# Side-chain changes in a minibinder against a Streptomyces anti-anti-sigma factor

The target is an anti-anti-sigma factor from Streptomyces, possibly a single domain of the full protein. Its site is a largely helical surface where leucines and small residues lie among several arginines.

Target sequence: MVKRGQTFEEVIPPAVAYSRADGELWVIGLRGHLDPDELDTVEDATEDALVRWTGPLVFDLREVGFCDSSLLNHLLRTARRRNVGIFGGDVTVRRLLELTGADRLLPSHPDLESARAALSTLPRQARP

Starting minibinder, 75 residues: MKLKNDADFALFMSFVKEELNADQVDDFVEIFNLLPFPPSYEDVEELFRRVSERSPELKEIFERGYERFLEKKAQ

The predicted pose of the binder on its target:
């Protein structure tokens, strides 16, 4: 069955809104509910960033409406390889981080500049 | 383990997470991925079962955390 040219009831927006260098950081903006297919896209963008960038990464979660433990696992796996921060997560994201203790490994910041300040003072070293 | 509400769940987890190392946090998050979302105090018995199956160390951490939770609530 061909799907093109039919009525589109819902178009899934790109899960990765942007991914680029921003000063000493690489910032990846995420968007949407991040179902499994969209999470694959996020993982691909993260790996591309890790290949291109040796400094800290920051995930912008301001446009993420729903975050489950699958996204959290991805962010934590990334944090084992680089200094990583997040900003813009809603109360659901922060609750999950707090319940699991993940907030120690994946610090949440109020905004990008707070993340920049915290991450710019850390030693430049990839995590194992 | 029995909890009455999500506030108790958060207090219990505050004691558990103090003892987790980085690898244990990763294991813990993976276990949460197997549970209904969003996290709820009603899932604590299933959480404990999965934690116990994952490792004896996580099981002991949960048991100590629960003992600390009970002591705190008794104050």
């Amino acid at each position: 069955m061909v799907k093109r040219g039919q009525t589109f009831e819902e178009v899934i927006p790109p899960a990765v809104a942007y991914s680029r260098a921003d000063g000493e950081l690489w910032v990846i903006g995420l968007r949407g509910h991040l179902d499994p297919d969209e999470l694959d896209t996020v993982e691909d963008a993260t790996e591309d960033a890790l290949v291109r960038w040796t400094g800290p990464l920051v995930f912008d979660l301001r446009e993420v409406g729903f975050c489950d433990s699958s996204l959290l696992n991805h962010l934590l796996r990334t944090a084992r390889r680089r200094n990583v921060g997040i900003f813009g997560g809603d109360v659901t994201v922060r609750r999950l981080l707090e319940l699991t203790g993940a907030d120690r490994l994946l610090p949440s910041h109020p905004d990008l500049e707070s993340a920049r300040a915290a991450l710019s003072t850390l030693p430049r070293q990839a995590r194992p | 383990m029995k909890l009455k509400n999500d506030a108790d769940f958060a207090l219990f987890m505050s004691f558990v997470k103090e003892e987790l190392n980085a690898d244990q946090v990763d294991d813990f998050v993976e276990i949460f991925n197997l549970l209904p979302f969003p996290p709820s105090y009603e899932d604590v018995e299933e959480l404990f079962r999965r934690v116990s199956e994952r490792s004896p160390e996580l099981k002991e951490i949960f048991e100590r955390g629960y003992e600390r939770f009970l002591e705190k609530k008794a104050q």

All structures and binding outcomes here are computed, and none comes from experiment. Each variant is made from, and compared with, the best design so far, called the incumbent. The first incumbent is the starting design, which has no reliable placement on the target. Changes always refer to binder residues.

## Helix 2 and the end of helix 1

Predicted binding by the V25→I + D26→E variant far surpasses that of the incumbent. The binder now has a defined position, with I25 of helix 2 against target G101, A102 and L105. Binder E26 lies along target N73 and L76, makes a backbone hydrogen bond to the former and forms a salt bridge with target R80. Each side chain gains one carbon, which plausibly improves its reach, although this variant does not separate their contributions. Both changes are carried forward.

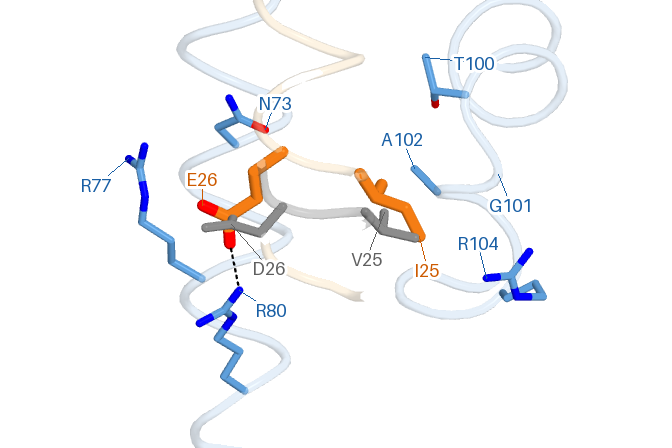
V25→I + D26→E near target N73, R80, G101 and A102, with old side chains in gray, new ones in orange and target residues in blue. Here and below, any dashes link polar atoms that lie close in one sampled model; the discussion ignores those that don't recur across predictions.

The computed verdict on K17→Y + E26→R is greatly reduced binding. In the incumbent, K17 of helix 1 hydrogen-bonds to the backbone of target E98, touches target G101 and makes a backbone hydrogen bond to target R104. The variant cannot be placed with confidence. An arginine facing target R80 may be repelled, but the tyrosine could also be responsible.

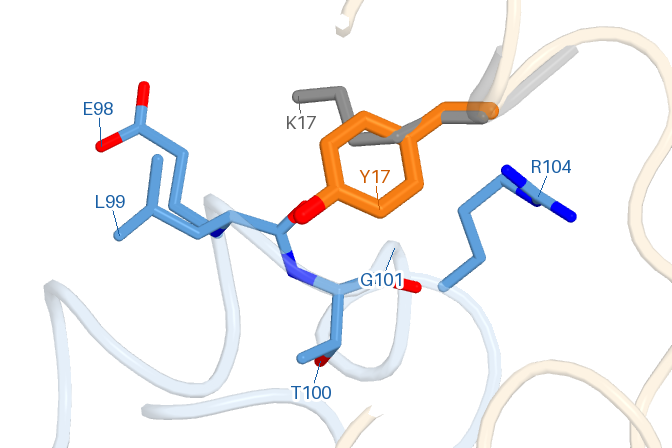
K17→Y, laid onto the incumbent's pose, beside target E98, G101 and R104.

According to the structural model, F32→M leaves binding essentially unaffected. Both side chains rest on target L96, L99 and T100, although binder I25 loses contact with target G101 in the variant. This patch seems to accept a flexible hydrophobic chain as readily as a ring. The incumbent keeps F32.

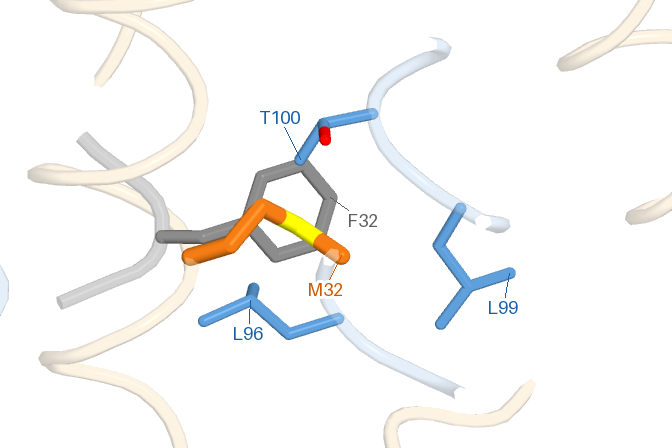
F32→M with target L96, L99 and T100.

I25→L appears to impair predicted binding. Leucine keeps target A102 and L105 but exchanges target G101 for T100. Elsewhere, binder E26 gains contact with target R77, and binder L20 loses its backbone hydrogen bond to target R104. Because the two side chains are isomers, shape is the likely cause: moving the branch point may shift the neighboring loop.

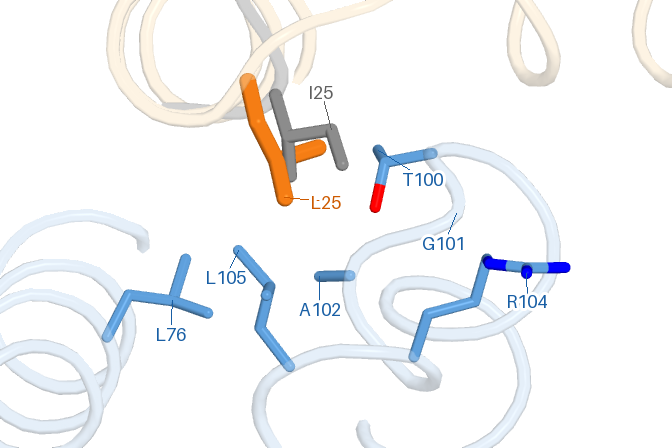
I25→L among target T100, G101, A102, R104 and L105.

Modelled binding by the E26→D + E30→R variant falls far behind that of the incumbent. Binder E30 only grazes target S69 and N73, whereas E26 is closely engaged, and with both replaced no dependable pose remains. The shorter acid may reach the surface poorly, and added positive charge may suit an arginine-rich site badly.

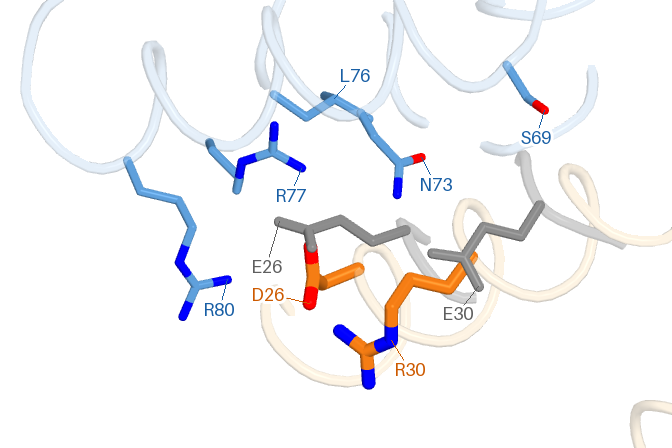
E26→D + E30→R with target S69, N73, L76 and R80.

## The first connecting loop and helix 2

For L20→R + D23→N, the predicted verdict is sharply reduced binding. In the incumbent, loop residue L20 makes its backbone hydrogen bond to target R104, and binder D23 pairs with target R80. The variant has no settled position. Both changes make the binder more positive near target arginines, so electrostatics is a reasonable suspect.

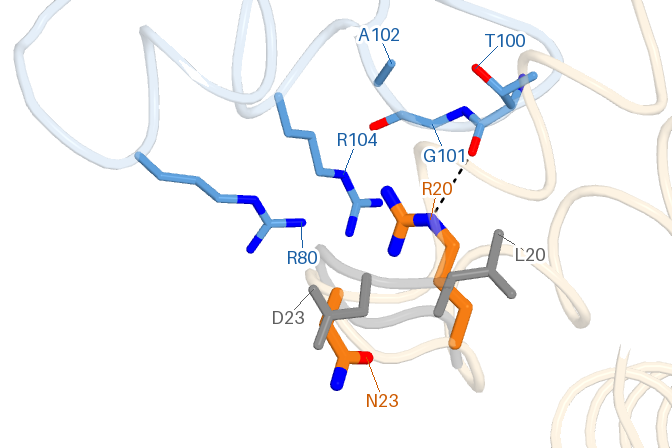
L20→R + D23→N near target R80 and R104.

In the model, D23→E + I25→T decreases binding to the target. Binder E23 only brushes target R80, where aspartate forms a salt bridge. Binder T25 retains target A102 and L105 but not G101, and binder K17 loses its backbone hydrogen bond to target R104. Threonine is branched like isoleucine but smaller and more polar, which may suit this nonpolar patch less well. Either change could account for the decline.

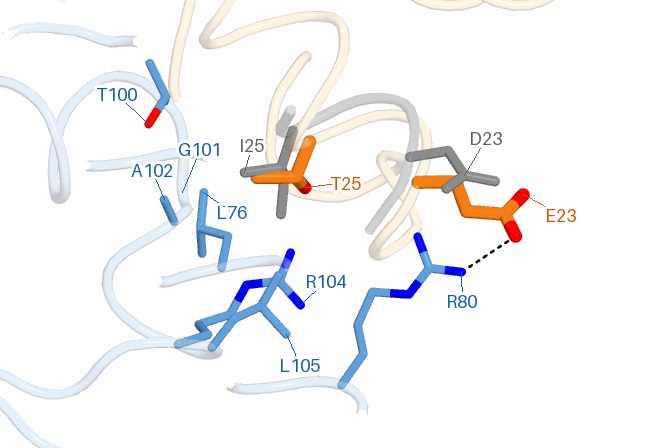
D23→E + I25→T with target R80, G101, A102 and L105.

L20→R + E26→Y appears to impair computed binding severely. The binder adopts a different pose, in which neither new residue keeps a steady contact with the target. The links these positions make in the incumbent, to target N73, L76, R80 and R104, are gone. L20→R is shared with an earlier unfavorable pair, but in neither is its effect isolated.

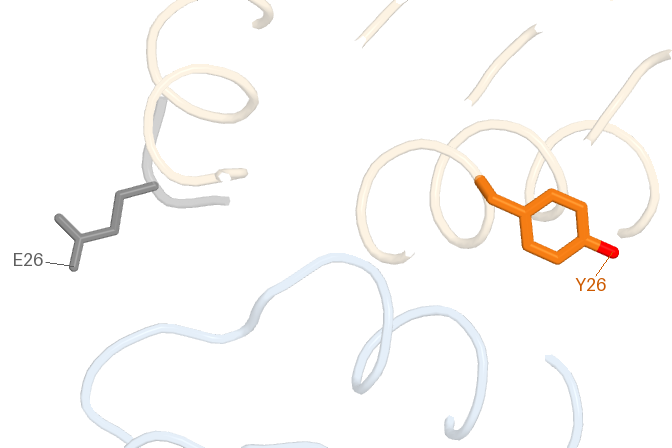
E26→Y, with the incumbent laid onto the variant's pose and no target residues drawn.

Predicted binding by the F28→R + E30→N variant trails that of the incumbent by a wide margin. Binder F28 sits against target T100 in the incumbent, and the variant finds no convincing placement. Since binder E30 is peripheral, putting a charge at the hydrophobic position 28 is the more likely cause, though this remains an inference.

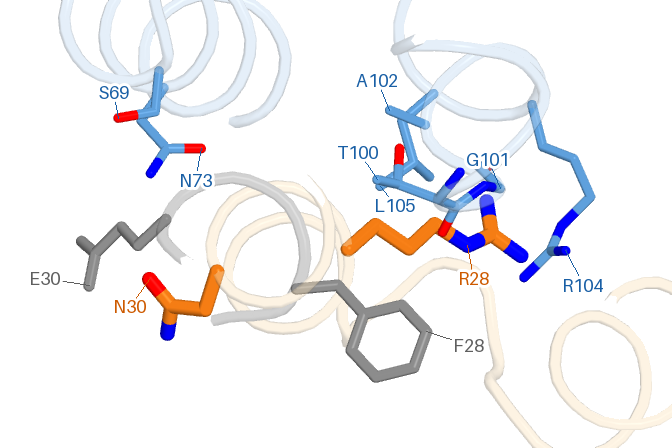
F28→R + E30→N, laid onto the incumbent's pose, near target S69, N73 and T100.

The modelled verdict on E26→D alone is greatly reduced binding. Aspartate preserves the salt bridge with target R80 but gives up the packing against target N73 and L76, along with the backbone hydrogen bond. Charge pairing is therefore not enough here. The extra methylene of glutamate probably matters because it lets the side chain lie along the target helix.

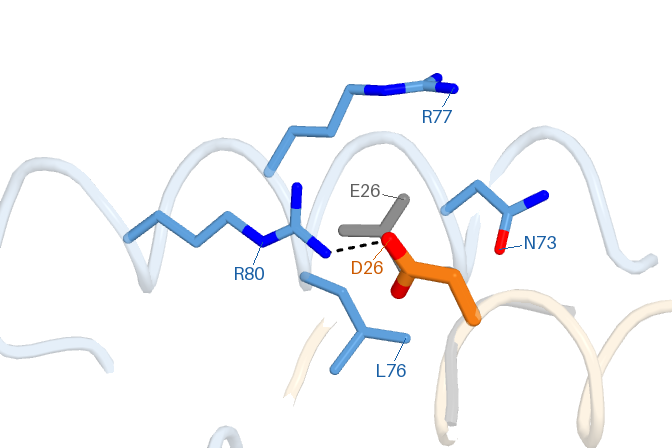
E26→D beside target N73, L76, R77 and R80.

According to the structural model, L20→V + I25→E strongly decreases binding. No trustworthy pose replaces the one in which binder L20 meets target R104 and binder I25 covers target G101, A102 and L105. Burying a carboxylate on that nonpolar patch should be costly, and a β-branched valine may also strain the loop.

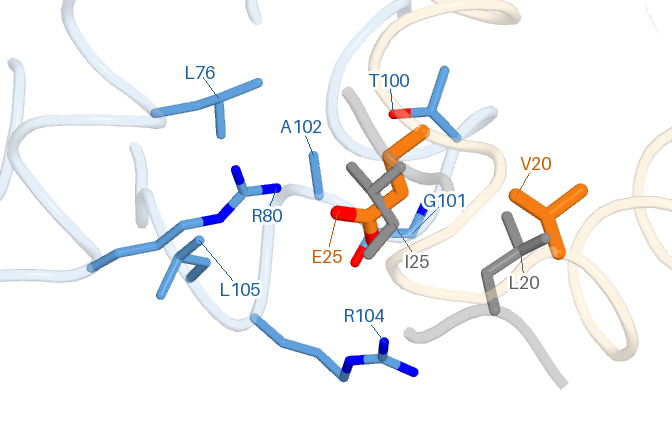
L20→V + I25→E with target G101, A102, R104 and L105.

F28→L appears to improve predicted binding. Leucine touches target T100 just as phenylalanine does, and the only other difference is that binder V29 loses contact with target N73. The contacts do not explain the gain, although a smaller hydrophobic residue may fit more easily here. L28 is carried forward in the new incumbent.

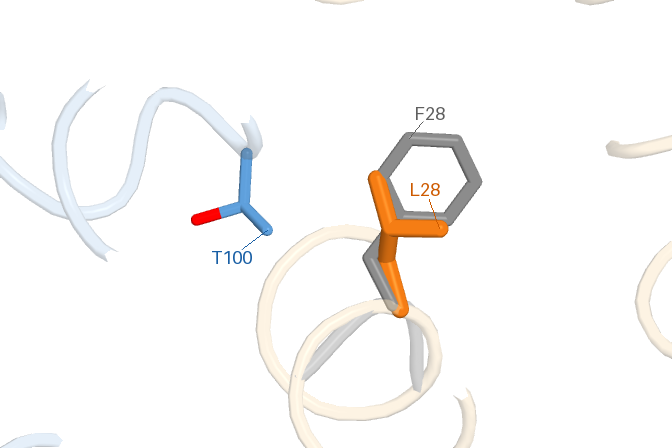
F28→L beside target T100.

Computed binding by the D23→W variant resembles that of the incumbent. Tryptophan lies against target R80 in place of the salt bridge, while binder A22 gains contact with target L105 and binder V29 with target N73 and L76. Aromatic rings pack well against arginine, so the added contact may offset the lost charge pair. D23 is retained.

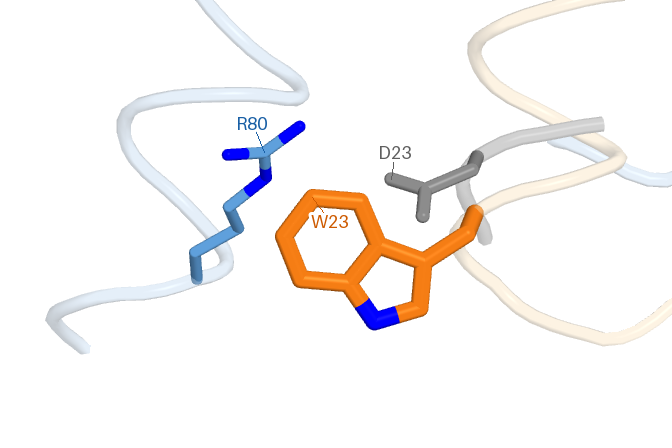
D23→W beside target R80.

## The second connecting loop and the wider interface

The predicted verdict on N33→G + P39→F is improved binding. Binder N33 rests on target D68 and S69, whereas glycine only skims the latter. In the loop after helix 2, binder P39 touches target L99, while F39 instead meets target L96 and makes a backbone hydrogen bond to target R95. Replacing proline frees the backbone, and glycine may ease the turn out of the helix, but neither can be credited alone. Both changes enter the incumbent.

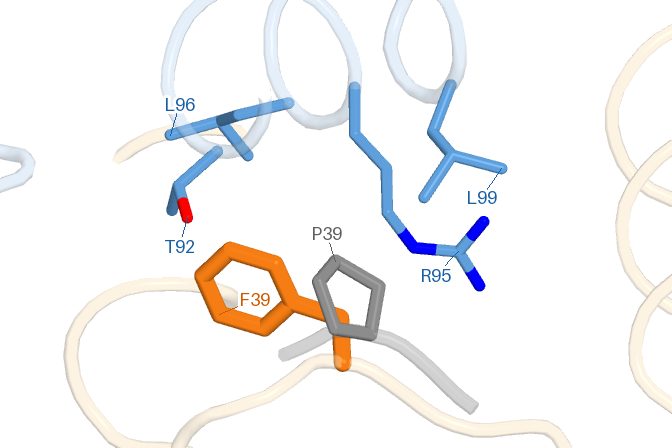
P39→F with target T92, R95, L96 and L99.

In the model, K17→R + E26→I leaves binding about where it stands. Arginine reproduces the lysine's contacts with target E98, T100, G101 and R104. Isoleucine forgoes the salt bridge and the links to target N73, but packs against target L76, R77 and R80. Binder A22 gains target R80, while binder F9 loses target L99 and binder V29 loses target S69 and N73. Set beside E26→D, this suggests that well-fitted packing near target L76 matters more than negative charge. The incumbent stands.

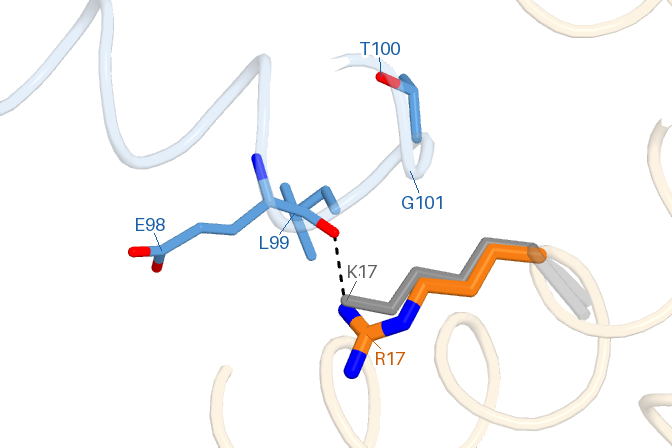
K17→R with target E98, L99, T100 and G101.

F39→Y + E45→D appears to have no real effect on predicted binding. Tyrosine keeps the interactions with target R95 and L96 and adds contact with target L99, without evident benefit. Binder position 45, in helix 3, makes no lasting contact with the target as either acid. Neither change is kept.

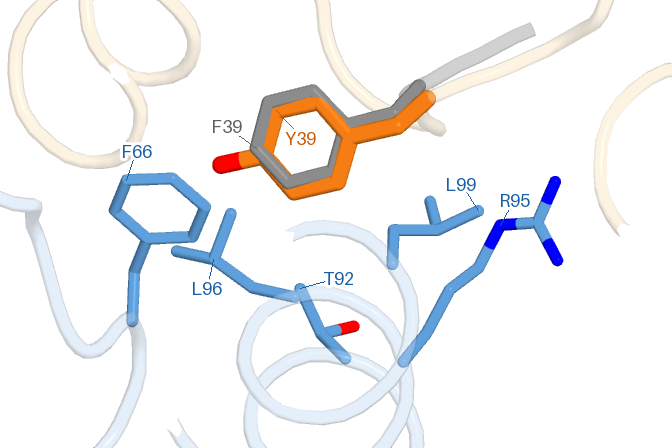
F39→Y with target F66, T92, R95, L96 and L99.

Modelled binding by the A22→Y + F39→M variant is close to that of the incumbent. Where alanine scarcely reaches target R80 and L105, binder Y22 packs against both and target L76, and hydrogen-bonds to the backbone of target L76 and R80. Binder M39 disengages, while binder F37 picks up target L96 and L99. A gain at one position may cancel a loss at the other, or both may be neutral. The incumbent is unchanged.

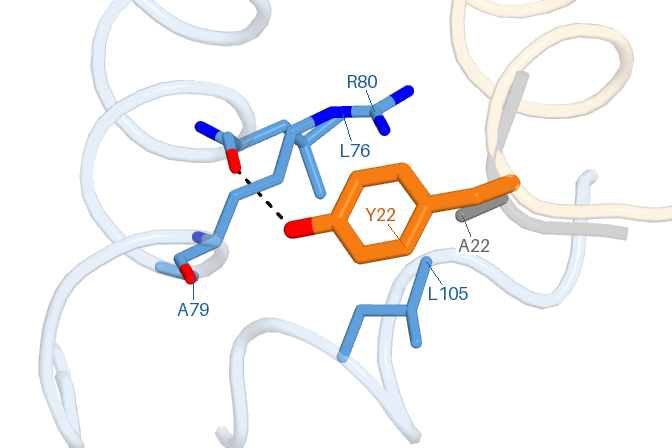
A22→Y with target L76, A79, R80 and L105.

The computed verdict on D6→H + L20→P is greatly reduced binding. In the incumbent, D6 of helix 1 forms a salt bridge with target R95, and binder L20 makes the backbone hydrogen bond to target R104. The variant cannot be positioned reliably. Histidine removes the negative charge, and proline restricts the loop and lacks an amide hydrogen, so either could be responsible.

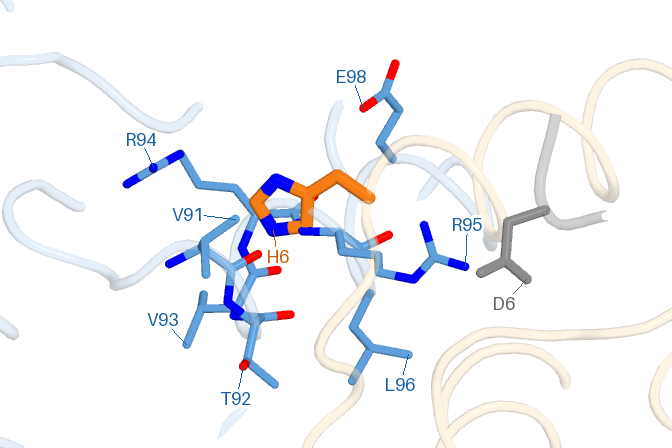
D6→H, laid onto the incumbent's pose, near target T92, R94, R95 and E98.

## The interface as a whole

The best design of the series carries V25→I + D26→E + F28→L + N33→G + P39→F. Its interface is predicted with confidence, and its computed binding is far better than that of the starting design.

Final sequence: MKLKNDADFALFMSFVKEELNADQIEDLVEIFGLLPFPFSYEDVEELFRRVSERSPELKEIFERGYERFLEKKAQ

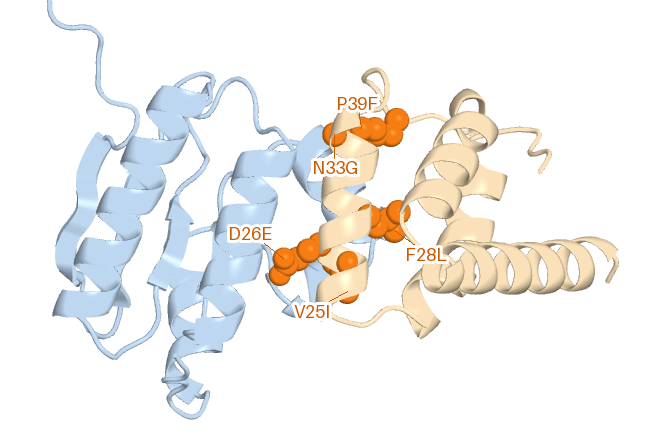
The whole final complex, with the target in pale blue, the binder in pale orange and side chains that differ from the start as orange spheres.

The predictions favor an interface carried by a largely hydrophobic face of helix 2. At binder position 25, isoleucine suits target A102 and L105 better than leucine does. Position 26 appears to need a side chain that packs against target L76: glutamate does so while pairing with target R80, and isoleucine is comparable when accompanied by K17→R. Leucine is preferred to phenylalanine at position 28, next to target T100, which binder V29 also touches. Position 32 accepts phenylalanine or methionine over target L96 and L99.

Around this core, the favored design places binder F9 and M13 on target L99, binder D6 and D23 opposite target R95 and R80, and binder K17 at the backbone of target E98. Tryptophan is a comparable alternative at position 23. Binder L20 ties the first loop to target R104, binder F37 covers target T92, and G33 is favored together with an aromatic residue at position 39.

The predictions argue most directly against aspartate at position 26 and leucine at position 25. On the weaker evidence of paired changes, they also disfavor polar or charged residues at positions 25 and 28, arginine or tyrosine at position 26, replacement of L20, and added positive charge facing the target's arginines.